Tuning a nanobody against an anti-sigma factor antagonist

The target is an anti-sigma factor antagonist from an Armatimonadota bacterium. Its binding site combines helical surfaces, including residues S60, L63, I67, I92, I95 and T96, with loops carrying E24, D26 and Y57 to D59.

Target sequence: MNLRVEVDRDMPSPEMVIVRVEGEVDVYTSPRLKQEIVEQLNDGKTRIIVDLNSVEYLDSTALGVLIGGLKRARERGGDLQLICNNARILRIFEITGLTRIFQIHRSREEALAAPR

Starting nanobody: EVQLVESGGGVVQPGGSLRLSCAASGSSRRFDFMAWYRQAPGKQRELVALIVGSRTIYSADSVKGRFTISRVNAKDTVYLQMNSLRPEDTALYYCYMFENTRKSLVDYWGQGTLVTVSS

Structure prediction before any mutation:
């Protein structure tokens, strides 16, 4: 299945964006996600929220894209946060210890309500 | 069935170094997620370092700059180089490998190798 990436700019503040990801993120599809994250940072977004709730598979290349995006966002004084309520995908972040590095919200509503 | 075999633990003085190693046996599988965890007496198990593919993804703040995770690309073998060891690094160190494919989501733990840092 192909990857679909949607950008939602209807946010409470102009520096925020939600990037919704659907399908599988692997070595073949992760460049599309990387490109979108870089484009949002170049467009002045400093709080990027990547919504993984419709992601069915996420491999090591995909993790590298997310970590790289986080580093790029933080270099600009911002952050990259996640939305994920999928137990399988969350397990990957738990075993890798990335739950300590990423702020992970369970829903879009939770992410928009958070102070940062 | 895959078994993870750790080695390299022991007793060392503060400021010393140890190199832990871990190999997956009983399988020809290739692991992309490899990590070291540790558990000190009376504490919860914590992630120390993680390597994914050939890249170090994470190192705990308490060990940053002192511990380095690495692997041999052609083998399911992971290392933890521990330098400038401190008494608070005393713990049972566990090797962890995780297979994440479309067909398989399975993790493996080693038995642990004890590191004691004391004068």
């Amino acid at each position: 299945m192909n990857l679909r990436v949607e950008v939602d700019r209807d946010m409470p503040s102009p520096e925020m964006v939600i990037v919704r990801v659907e399908g599988e993120v692997d070595v073949y599809t992760s460049p599309r996600l990387k490109q979108e994250i870089v484009e949002q940072l170049n467009d002045g977004k400093t709080r990027i929220i990547v919504d993984l709730n419709s992601v069915e598979y996420l491999d090591s290349t995909a993790l590298g894209v997310l970590i790289g995006g986080l580093k790029r966002a933080r270099e600009r004084g911002g952050d990259l946060q996640l939305i994920c309520n999928n137990a399988r995908i969350l397990r990957i972040f738990e075993i890798t210890g990335l739950t300590r590095i990423f702020q992970i919200h369970r829903s879009r509503e939770e992410a928009l309500a958070a102070p940062r | 069935e895959v078994q993870l075999v750790e080695s390299g633990g022991g007793v060392v003085q503060p400021g010393g170094s140890l190199r832990l190693s871990c190999a997956a046996s009983g399988s020809s599988r290739r692991f992309d997620f490899m990590a070291w965890y540790r558990q000190a007496p009376g504490k919860q198990r914590e992630l120390v370092a993680l390597i994914v593919g050939s890249r170090t993804i994470y190192s705990a703040d308490s060990v940053k700059g002192r511990f380095t995770i690495s692997r041999v690309n052609a083998k399911d073998t992971v290392y933890l180089q521990m330098n400038s060891l401190r008494p608070e690094d005393t713990a049972l160190y566990y090797c962890y490998m995780f297979e994440n494919t479309r067909k398989s989501l399975v993790d493996y733990w080693g038995q642990g190798t004890l590191v004691t840092v004391s004068s």

Every structure and binding outcome here comes from computation, and nothing has been measured. Residues are numbered sequentially along each chain, not by an antibody scheme. Mutations are always in the nanobody, and each mutant is built from and compared with the reference, the best design so far.

What does L105→I do in CDR3, the third binding loop? Prediction: binding is much stronger. Leucine only grazes target R88, while isoleucine lightly brushes target R91, I92 and I95. Elsewhere, binder V52 and T56 reach target G64 and binder F33 reaches target L98, though a few contacts disappear. Branching closer to the backbone may reseat the loop, but such faint contacts hardly explain so large a gain. This mutant becomes the reference.

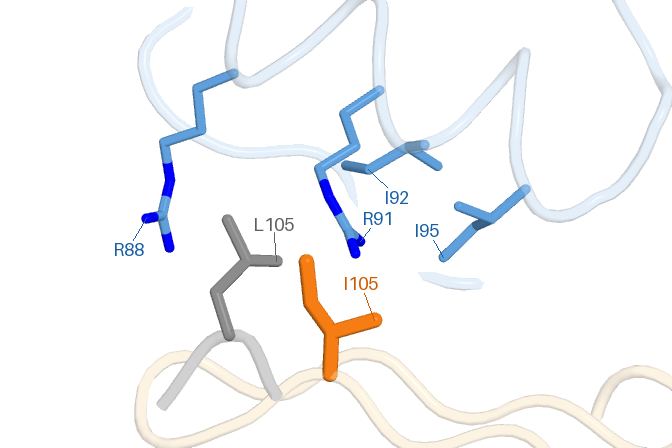
L105→I near target R88, R91, I92 and I95, with the old side chain gray, the new one orange and target residues blue. Dashes in these pictures mark polar contacts in a single prediction; the text counts only contacts that most of the models share.

How does F98→M, also in CDR3, compare? Prediction: it is a much poorer predicted binder. Phenylalanine rests against target I95 and T96, but methionine keeps only T96, and the new contacts with target G64 and L98 vanish. A flexible, unbranched chain may support this arrangement less well.

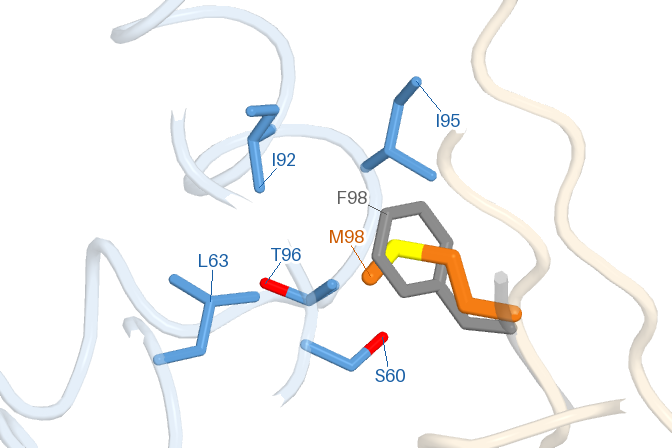
F98→M beside target L63, I92, I95 and T96.

What happens with N100→I in the same loop? Prediction: the mutant comes out far behind. Asparagine 100 makes hydrogen bonds involving the backbone at target Y57 and L58. Isoleucine has no polar side chain to offer, and the model finds no reliable placement for this mutant, so the cause remains uncertain.

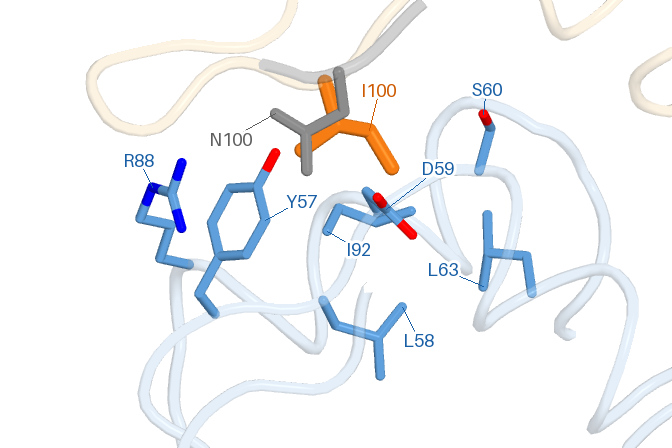
N100→I near target Y57, L58, D59 and I92.

And R102→L, further along CDR3? Prediction: binding is far weaker. Arginine forms salt bridges with target E24 and D26, lies against target Y57 and makes a backbone hydrogen bond to it. Leucine retains only the nonpolar contact with Y57, suggesting that this acidic patch needs a positive partner.

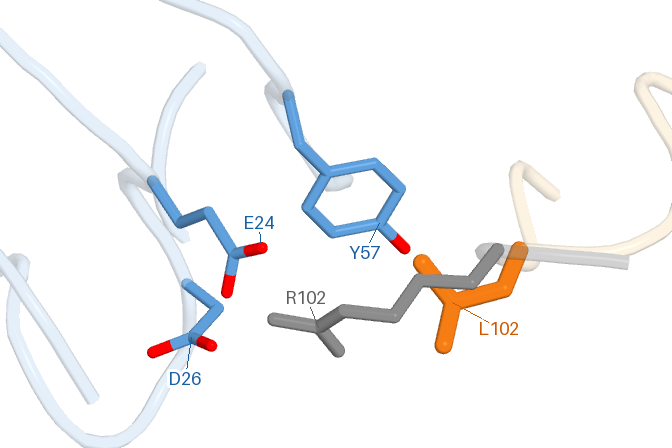
R102→L with target E24, D26 and Y57.

Back at position 98, what does F98→E bring? Prediction: the mutation is computed to be highly unfavorable. No dependable complex emerges. The ring's place beside target I95 and T96 is largely nonpolar, and burying a carboxylate there is probably costly.

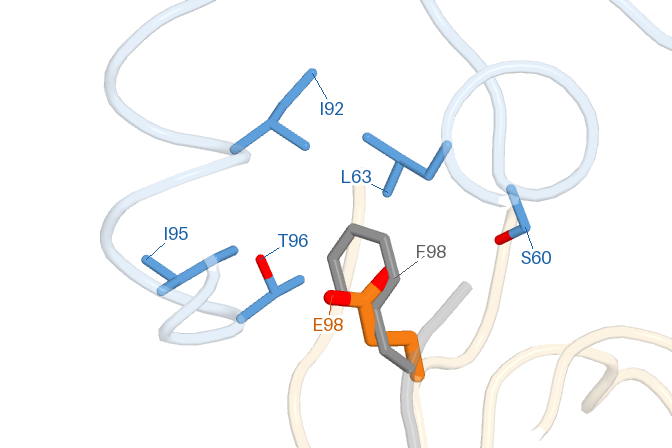
F98→E laid onto the earlier design's pose, near target L63, I92, I95 and T96.

How does Y96→I fare at the base of CDR3? Prediction: this is expected to be a much weaker binder. Tyrosine lies against target T96 and hydrogen-bonds to the backbone of target I95, whereas isoleucine scarcely reaches I95. Binder Y37 gains backbone partners, but contacts with target G64, I67 and L98 are lost. The shorter side chain seems unable to span the gap.

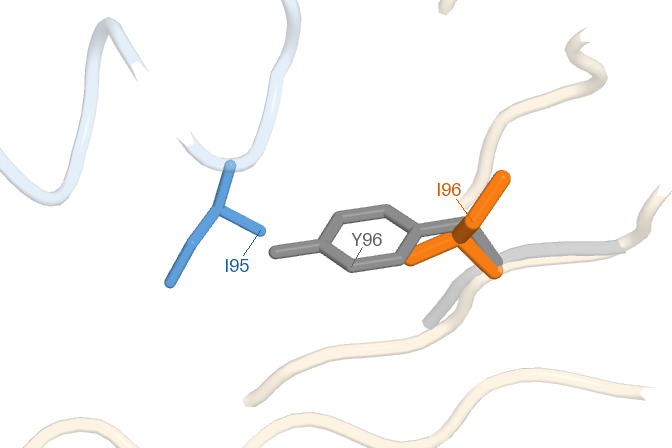
Y96→I beside target I95, with the old binder laid onto the new pose.

What about F33→Y + N100→I, in CDR1 and CDR3? Prediction: the pair falls far behind. Phenylalanine 33 touches target L63, T96 and L98. Tyrosine keeps T96 and hydrogen-bonds to its backbone, but loses both leucines. Isoleucine 100 trades hydrogen bonds for contact with target D59 and I92. Since N100→I already does poorly alone, the hydroxyl's own effect is unclear.

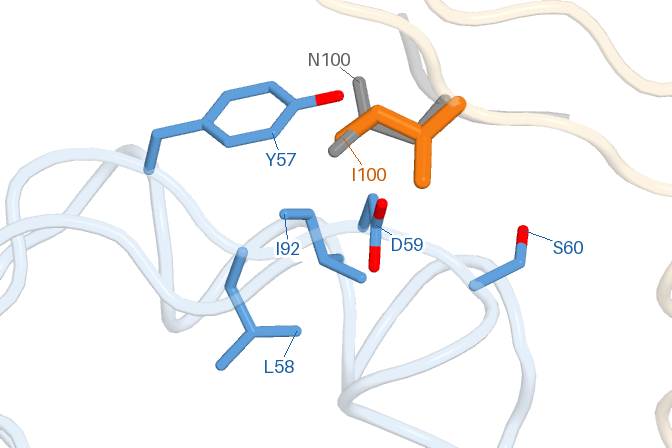
The N100→I mutation of this pair, near target Y57, D59 and I92.

What is the effect of F33→W by itself? Prediction: binding is much weaker. Tryptophan touches more of the target, namely D59, S60, L63, I92 and T96, but the nanobody shifts, and its CDR2 residues L50, V52 and T56 lose their contacts with target I67 and G64. The larger ring appears to gain local contact at its neighbors' expense.

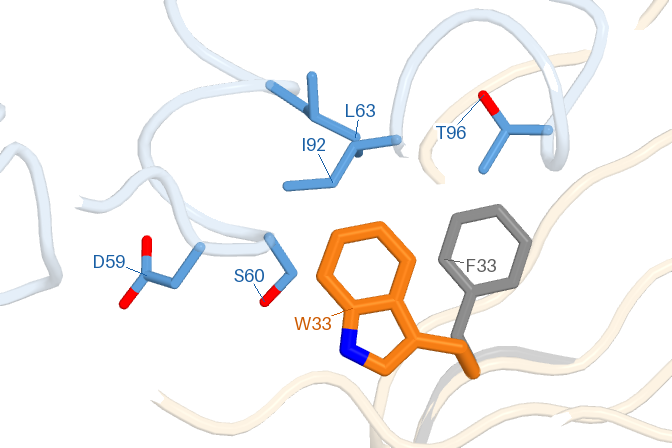
F33→W among target D59, S60, L63, I92 and T96, with the old binder laid onto the new pose.

Where does Y58→F + N100→I, in CDR2 and CDR3, land? Prediction: far behind the reference. Binder Y58 normally leans on target I67 and I101, and phenylalanine removes only its hydroxyl. The mutant cannot be docked with confidence, as with N100→I alone, so little can be concluded about position 58.

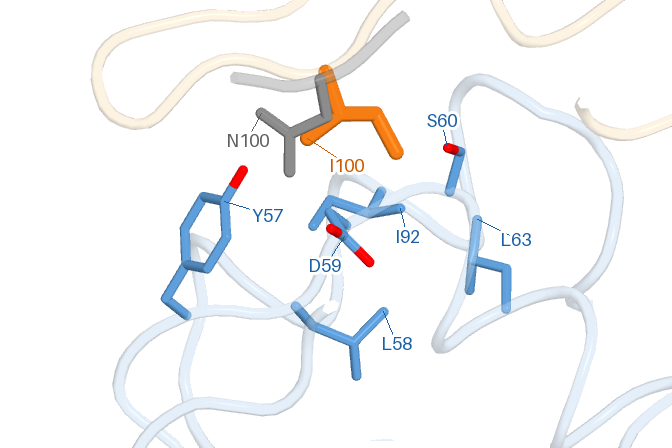
The N100→I mutation of this pair, beside target Y57, L58 and D59.

What does F98→L + N100→I do within CDR3? Prediction: the mutant is a better predicted binder. Leucine 98 sits only loosely against target L63, I95 and T96. Isoleucine 100 gives up the bond to target L58, keeps the backbone bond to target Y57, and nestles against Y57, D59 and I92. Binder I105 also settles onto target I92, although binder Y96 loses its hydrogen bond and binder F33 leaves target L98.

Every earlier mutant with isoleucine 100 keeps phenylalanine 98, so the smaller leucine plausibly makes room for it. F98→L is not tested alone, however, and the gain belongs to the pair. Both mutations enter the reference.

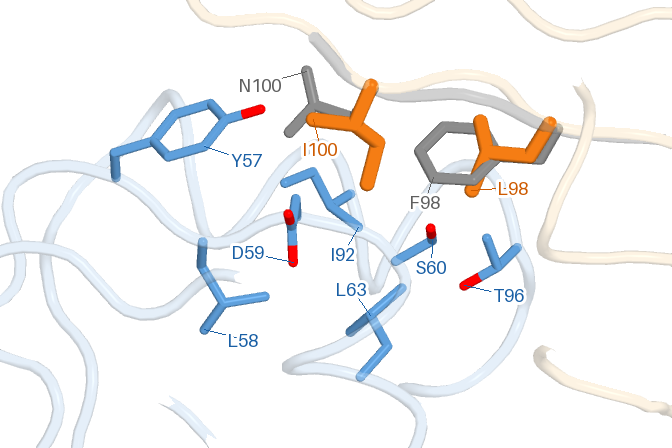
F98→L + N100→I near target Y57, D59, L63, I92 and T96.

With that reference, how does I100→Y behave? Prediction: it is computed to be strongly unfavorable. The model no longer settles on a binding arrangement. The space that isoleucine occupies between target Y57, D59 and I92 may be too tight for an aromatic ring.

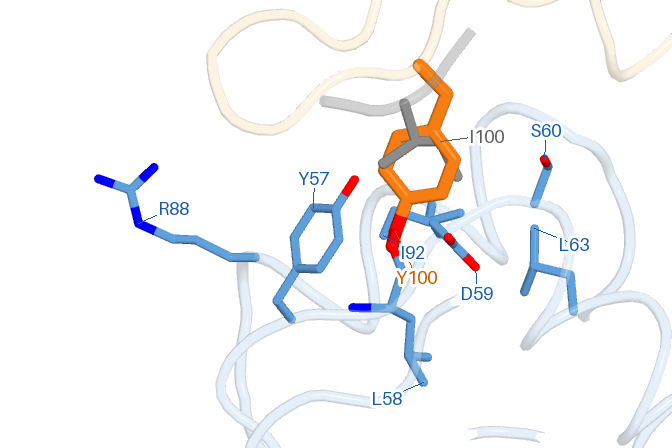
I100→Y near target Y57, D59 and I92.

What follows from Y96→N? Prediction: a much poorer binder is expected. Tyrosine still lies against target T96 in the reference, while the asparagine mutant yields no trustworthy complex. A small polar group probably cannot replace the ring's broad surface.

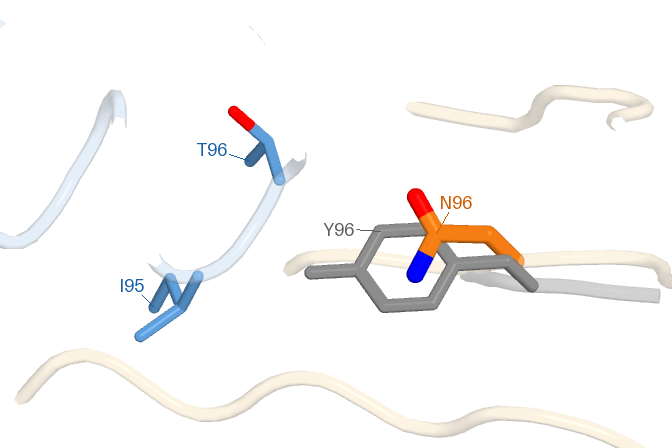
Y96→N beside target I95 and T96.

How does I57→A + Y58→F, both in CDR2, turn out? Prediction: binding is essentially unchanged. Isoleucine 57 only skims target K71, and alanine makes a backbone hydrogen bond to it. Phenylalanine 58 covers target I67 and I101 just as tyrosine does. Neither the isoleucine side chain nor the hydroxyl seems essential, and the reference stays as it is.

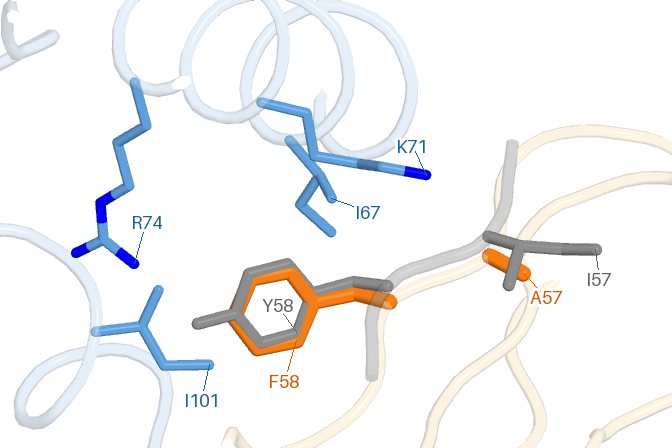
I57→A + Y58→F with target I67, K71, R74 and I101.

What about Y96→H? Prediction: the mutant comes out behind. Histidine contacts target I95 instead of T96. Despite new contacts elsewhere in CDR3, binder Q44 loses its hydrogen bond to target R100 and binder L50 leaves target I67. The setback is milder than those of isoleucine and asparagine against their references, hinting that a smaller ring partly substitutes for tyrosine.

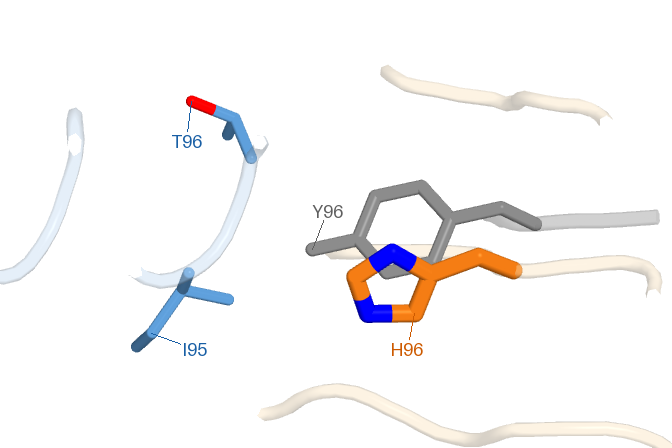
Y96→H beside target I95 and T96.

Returning to CDR1, what does F33→R do? Prediction: binding is far weaker. The phenyl ring lies against target L63 and T96, and with arginine the nanobody's placement becomes uncertain. A charged group likely suits this nonpolar spot poorly.

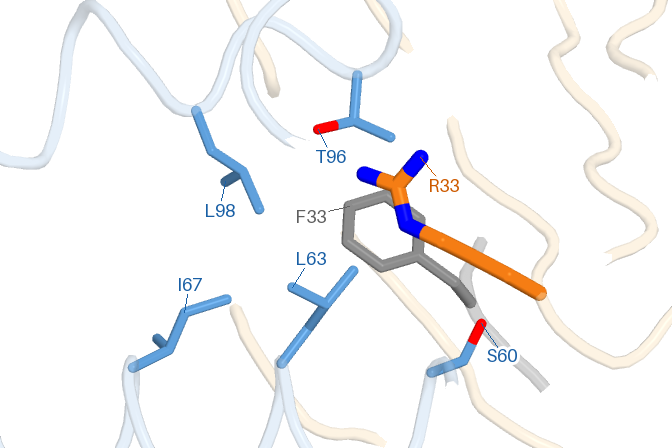
F33→R near target S60, L63, T96 and L98.

How does D32→R + L50→R, in CDR1 and CDR2, compare? Prediction: it is expected to be a much weaker binder. In the reference, aspartate 32 lightly meets target S60 and T61, and leucine 50 covers target I67. The mutant gives no convincing complex. Two long, positive side chains may crowd the helix, but their effects cannot be separated.

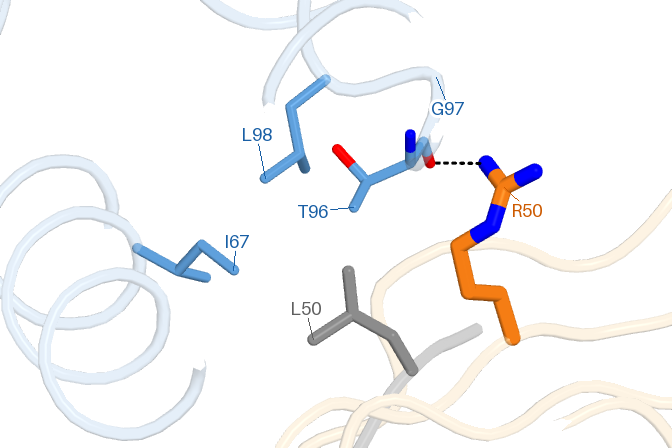
The L50→R mutation of this pair, near target I67, T96 and L98.

What happens with R55→D in CDR2? Prediction: binding is stronger. Neither residue makes a lasting contact with the target, so contacts do not explain the gain. The charge reversal might alter loop shape or longer-range electrostatics. The mutation is kept.

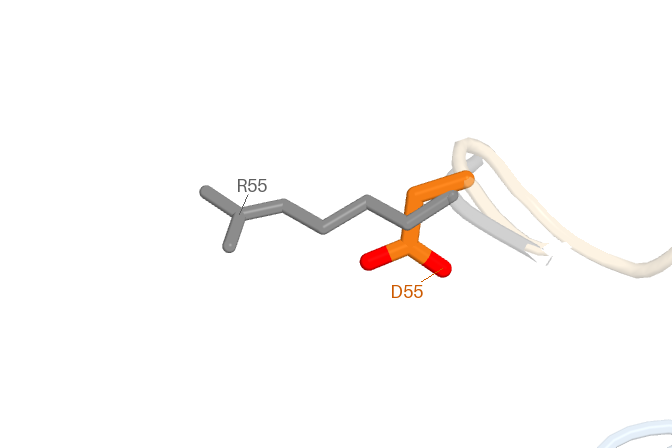
R55→D, with no target residue close enough to be drawn.

The best design carries L105→I + F98→L + N100→I + R55→D. It is a much better predicted binder than the start, with a confidently modelled interface.

Final nanobody: EVQLVESGGGVVQPGGSLRLSCAASGSSRRFDFMAWYRQAPGKQRELVALIVGSDTIYSADSVKGRFTISRVNAKDTVYLQMNSLRPEDTALYYCYMLEITRKSIVDYWGQGTLVTVSS

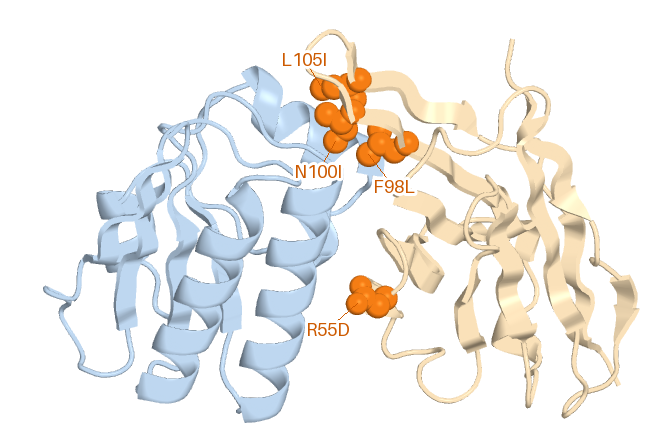
The final complex, with the target pale blue, the nanobody pale orange and side chains that differ from the start as orange spheres.

For this target, the predictions favor closely fitted nonpolar side chains on the helices and a positive charge at the acidic loop. Binder R102 pairs with target E24 and D26, F33 covers target L63 and T96, and Y96 also rests on target T96. Binder I100, accompanied by L98, fits between target Y57, D59 and I92, with binder I105 also against I92. Binder L50 and an aromatic ring at 58 cover target I67, while binder D32, Y37 and Q44 add hydrogen bonds. Aspartate is preferred to arginine at binder position 55, for reasons that remain unclear.

The predictions argue against removing the charge at binder position 102, shrinking 96, enlarging the ring at 33 or placing tyrosine at 100. They also disfavor arginine at 33, glutamate or methionine at 98, and paired arginines at 32 and 50. Positions 98 and 100 are best chosen together, since isoleucine 100 is favored only alongside leucine 98.